Engineer: The target is a GrpB family protein from Actinomycetota: MGDISQTEPSEPVELIGGVEKRVIKVVPPDPAWSAKFAVERETIATALGVKAVRVDHIGSTSVPGLAAKPIIDIALSVGDVDREEDYLTDLITAGYQLRVREPGHRMVRTPDLGVHVHVCTAGSDWERRQLLFRDGLRYDESDRATYNSLKTQLAQRDWPDMNAYAAAKSPLITEITARAEKWAARSGWTV

The starting minibinder is: MEELRREVDEGKVFEDEFSDKYEEIIEYLNEQIRNPEVGAEDRADARDMLIKVRGAQWFNEEM

Analyst: All structures and effects here are computed predictions, judged at the interface rather than measured.

Engineer: What do E61R and M63Q do to the binder?

Analyst: Together they are predicted to be harmful. Position 61 loses its salt bridge to target R22, and arginine only grazes the surface. Q63 adds a hydrogen bond to target Q130 but gives up methionine's packing on G59. Either mutation could be responsible.

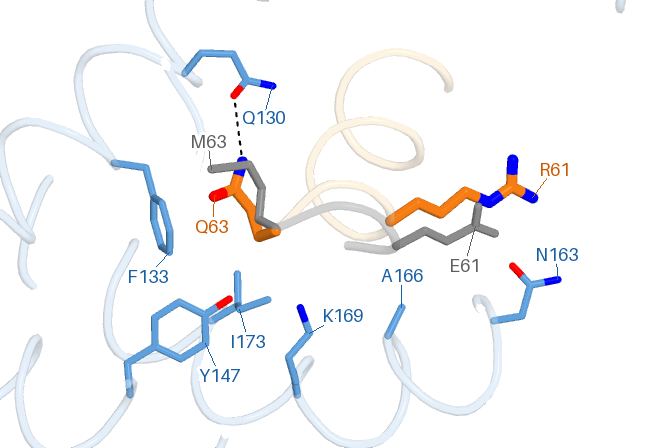
E61R and M63Q near target Q130, F133 and A166, with old side chains gray, new ones orange and target residues blue. Each close-up shows one of several predicted models, with close polar atoms joined by dashes; the description keeps to bonds found in a majority of the models.

Engineer: What about W58L?

Analyst: That is a large predicted loss. Tryptophan rests against target H118, while the leucine variant cannot be placed reliably. A broad ring may be needed here, though there are no new contacts to confirm it.

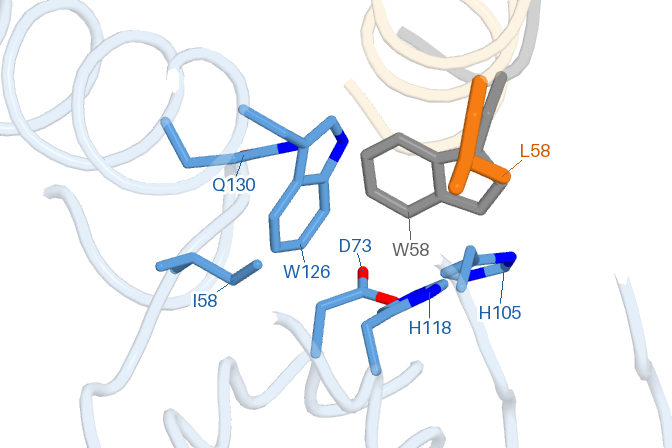
W58L beside target H105, H118 and W126.

Engineer: And D16P with S19V?

Analyst: The pair is predicted to be helpful and becomes the current lead. Proline keeps the contact with target P171 but drops a backbone hydrogen bond to S170. Serine only brushes target A167, whereas valine packs on both A166 and A167, so covering those small nonpolar residues may contribute.

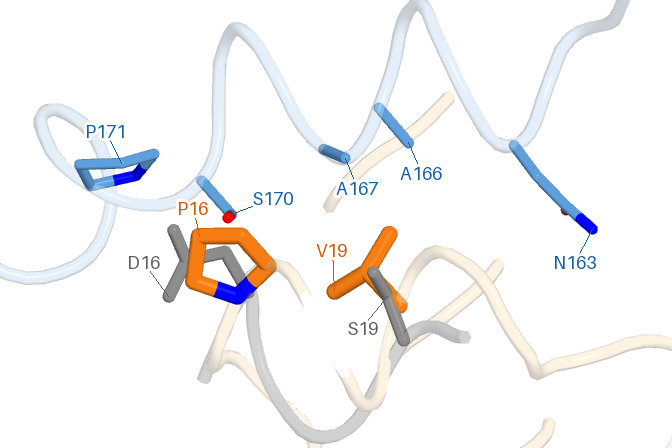
D16P and S19V with target A166, A167 and P171.

Engineer: How does E62I fare on that lead?

Analyst: It is predicted to stabilize the complex, and it is kept. Glutamate forms salt bridges with target R22 and K69 but sits near the like charge of D73. Isoleucine packs against target I58, D73, H118, W126 and Q130, suggesting that nonpolar bulk suits this pocket better than charge.

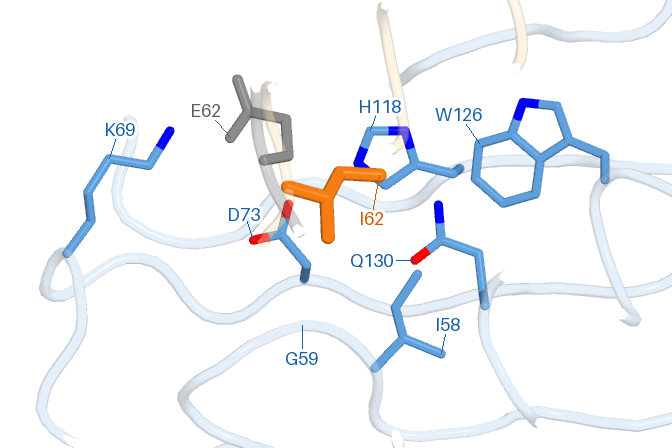
E62I among target I58, D73, H118 and W126.

Engineer: What happens with R47H and K52F?

Analyst: They give a predicted loss. Histidine forfeits the salt bridge to target D82 and most of the contact with P103. F52 lies against target D125 and R129, reaching more than lysine does, but apparently that cannot compensate.

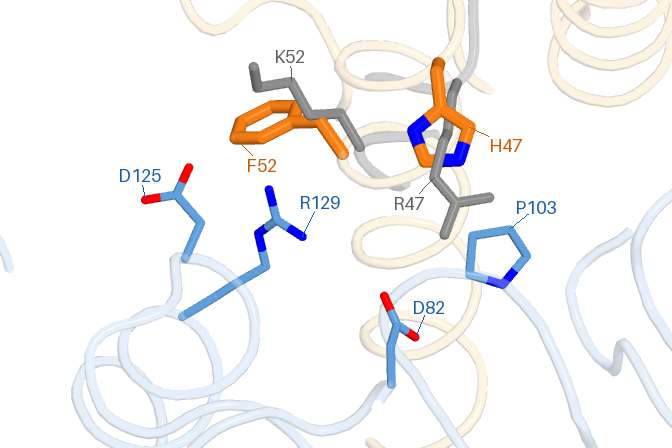
R47H and K52F with target D82, P103, D125 and R129.

Engineer: How about V19H, R47Y and N60V?

Analyst: This variant is predicted to be deleterious. H19 trades packing on target N163 for a hydrogen bond to S170, and V60 adds contact with target I173. Y47 replaces the salt bridge to target D82 with a hydrogen bond. The charge at 47 may matter, but its effect is not isolated.

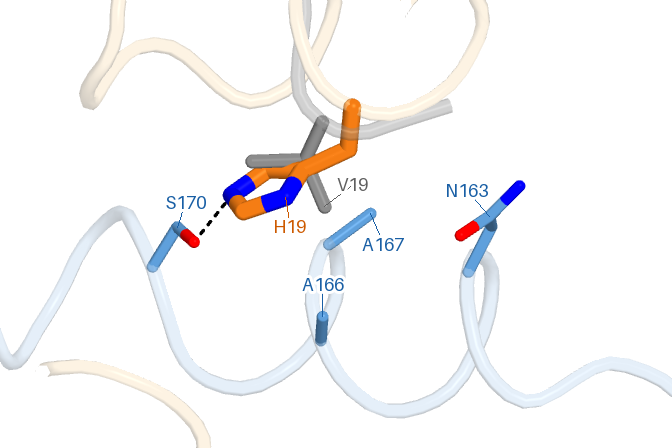
V19H near target N163, A166, A167 and S170.

Engineer: And F14I alone?

Analyst: It is predicted to destabilize the complex severely. Phenylalanine lies against target R129 while its backbone hydrogen-bonds to S170. Isoleucine holds no lasting contact, so a flat ring probably fits the arginine better and helps position this binder loop.

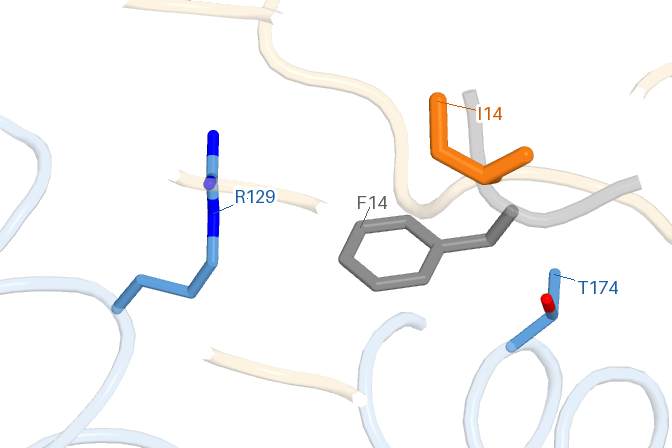
F14I with target R129 and T174.

Engineer: What do Y22V, A56S and N60D give?

Analyst: A predicted loss. Position 22 loses a faint contact with target N163, and 56 still skims target R129. D60 retains the packing on target A166 and the backbone bond to K169. These small differences explain little, although binder F14, P16 and V19 also lose some packing.

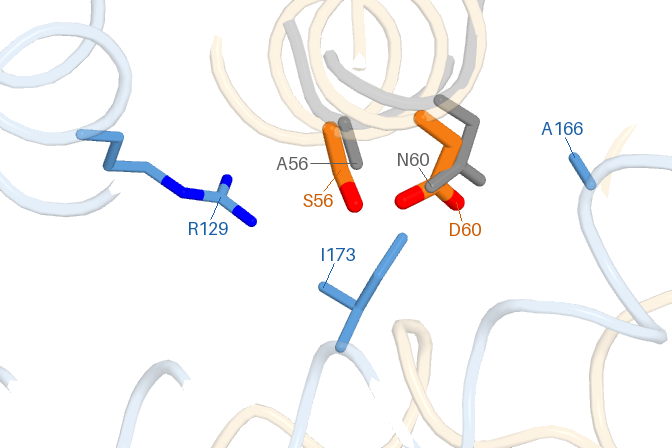
N60D and A56S near target R129, A166 and I173.

Engineer: What about R34M with K52S?

Analyst: They are predicted to be neutral, so the current lead stays. Methionine gives up the salt bridge to target E11 but packs on S10 and P12, and serine loses only a glancing contact with target D125. Neither charge appears essential.

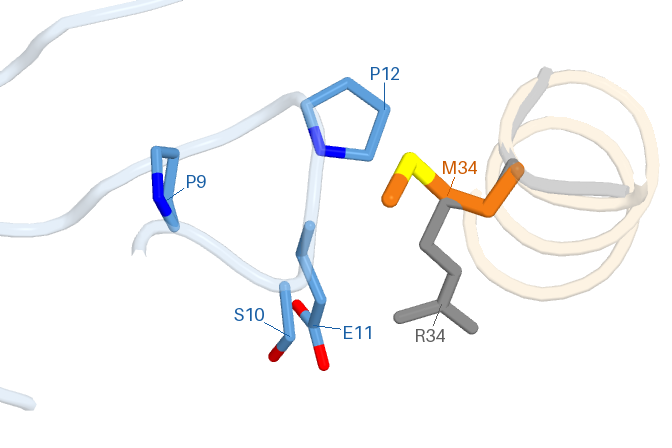
R34M beside target S10, E11 and P12.

Engineer: How do F14Q and I62Q compare?

Analyst: The combination is predicted to be harmful. Q14 keeps the backbone bond to target S170 but no longer rests on R129. Q62 gains hydrogen bonds to target S60, H118 and Q130 while leaving I58 and W126. The added bonds seem a poor exchange for the packing lost at both sites.

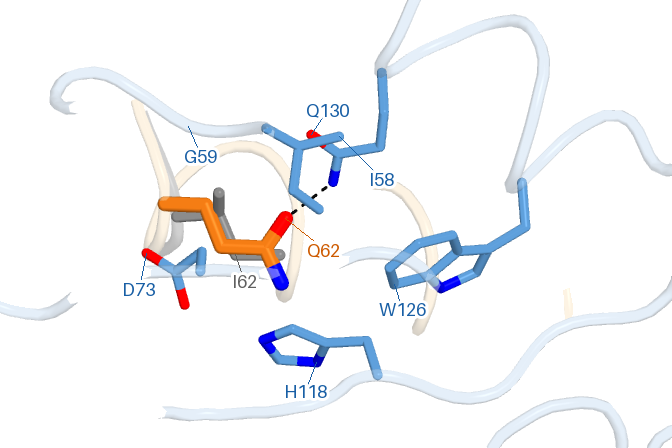
I62Q among target D73, H118, W126 and Q130.

Engineer: And F14R, D20T and I62N?

Analyst: That variant is predicted to be strongly deleterious. No trustworthy bound arrangement emerges, so its contacts are unknown. D20 has little contact to lose, which makes the removal of nonpolar side chains at 14 and 62 the likelier cause.

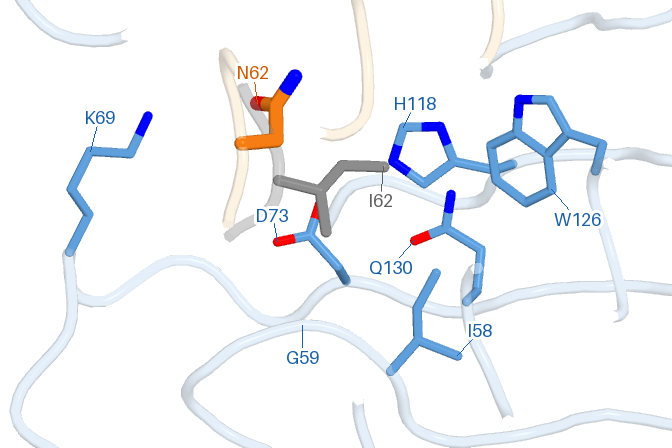
I62N with target I58, D73, H118 and W126.

Engineer: What happens with E23D, N60L and E61F?

Analyst: They are predicted to be beneficial, and all three enter the current lead. D23 preserves the hydrogen bond to target N163. L60 extends its packing from target A166 to S170 and I173. F61 exchanges salt bridges with target R22 and K69 for packing on M162 and A166. Fuller coverage of this helical surface may explain the gain, but no single mutation can take the credit.

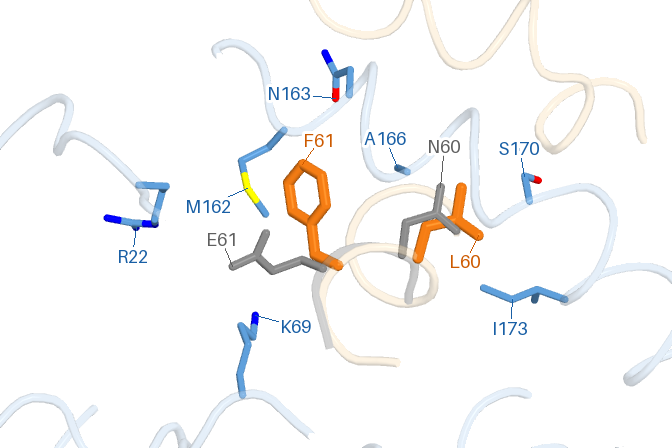
E61F and N60L near target K69, M162, A166 and I173.

Engineer: From there, what about N30Q, F61E and M63W?

Analyst: No net change is predicted, and they are not kept. Q30 adds a hydrogen bond to the backbone of target V13, and E61 trades its packing for the salt bridges to target R22 and K69. W63 reaches beyond methionine's contacts to residues including target R134 and L137, yet the extra contact brings no overall advantage.

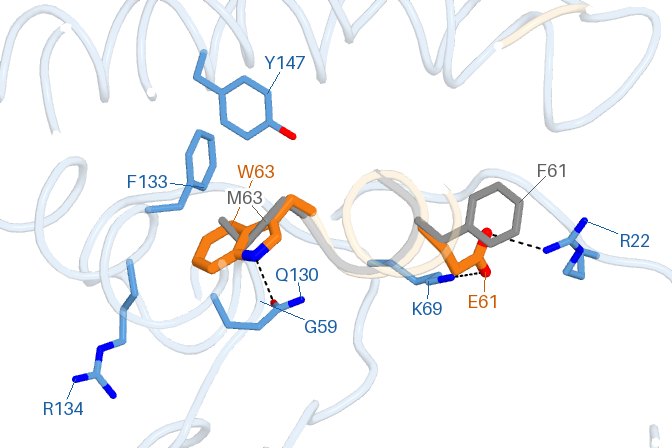
M63W and F61E with target R22, K69, F133 and R134.

Engineer: And N30Q and F61E with F14Y instead?

Analyst: These are predicted to be harmless, leaving the lead unchanged. Tyrosine keeps phenylalanine's contacts and adds a hydrogen bond to target R129, consistent with a preference for a ring. Q30 again reaches target V13, and E61 pairs with target R22.

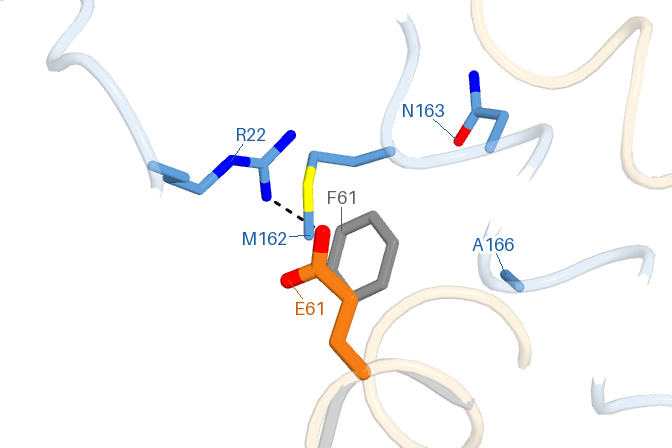
F61E near target R22, M162 and A166.

Engineer: What does R34Q do?

Analyst: It is predicted to be neutral and is not carried forward. In the current lead, R34 has no persistent partner. Glutamine settles against target P12, but that contact seems to count for little.

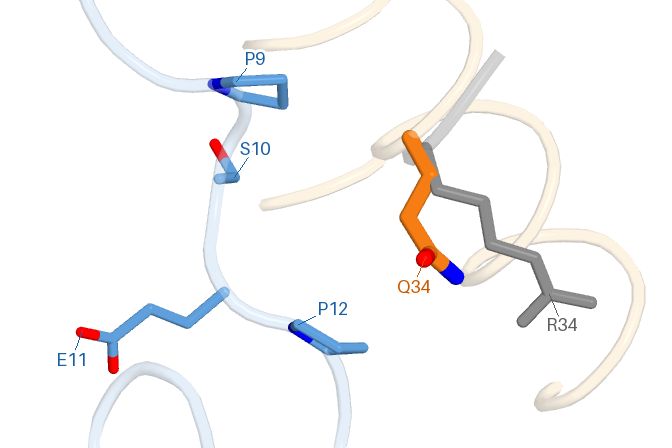
R34Q beside target P9, E11 and P12.

Engineer: How about D20L with W58F?

Analyst: The pair is predicted to be harmless, and the lead stands. L20 turns faint contacts into packing on target A164 and A167. F58 stays against target V100, H105 and H118, but loses W126 and the hydrogen bonds to E102 and H105. A smaller ring may suffice, unless L20 is masking a cost.

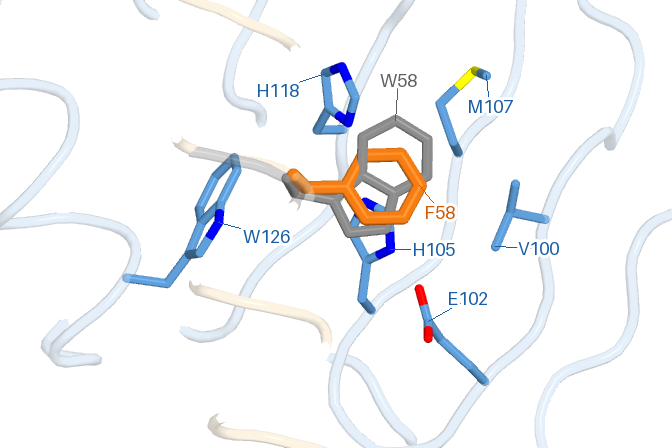
W58F among target V100, E102, H105 and H118.

Engineer: And P16I with R54M?

Analyst: Together they bring a large predicted loss. I16 leaves target P171 and only skims nearby residues. M54 still packs on target V13 and E102 but cannot form the salt bridge to E102. Binder F14 also loses its contacts, so a displaced loop and the missing charge could both contribute.

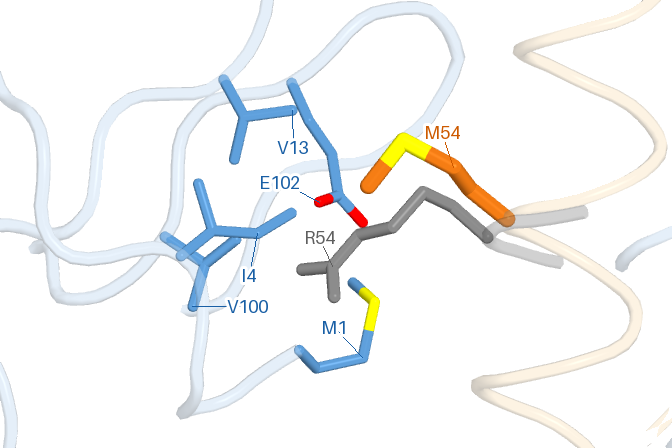
R54M with target V13, V100 and E102.

Engineer: Which design ranks best overall?

Analyst: The one carrying D16P, S19V, E23D, N60L, E61F and E62I, a large predicted gain over the start with a confidently modelled interface: MEELRREVDEGKVFEPEFVDKYDEIIEYLNEQIRNPEVGAEDRADARDMLIKVRGAQWFLFIM

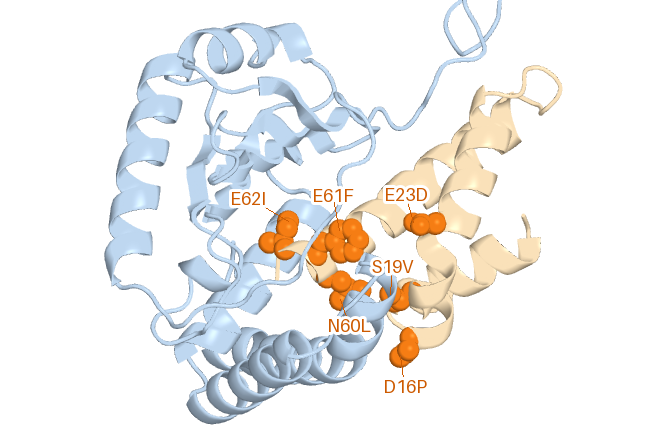
The whole final complex, with the target pale blue, the binder pale orange and side chains that differ from the start as orange spheres.

Engineer: What does this target want from a binder?

Analyst: The predictions favor aromatic rings at binder 14, against target R129, and at binder 58, against target H105 and H118. They also favor isoleucine at binder 62, in the pocket around target I58, D73 and W126. Single mutations support the importance of all three positions.

With less certainty, because the mutations come in groups, they favor binder P16, V19 and L60 along the target helix spanning A166 to I173, and arginines at 47 and 54 facing target D82 and E102. Binder F59 packs on target F133 and I173 but is never varied, while binder 30, 34, 61 and 63 appear to allow alternatives.

The predictions disfavor branched aliphatic replacements for the rings at 14 and 58, polar or charged residues at 62, and variants that remove R47 or R54.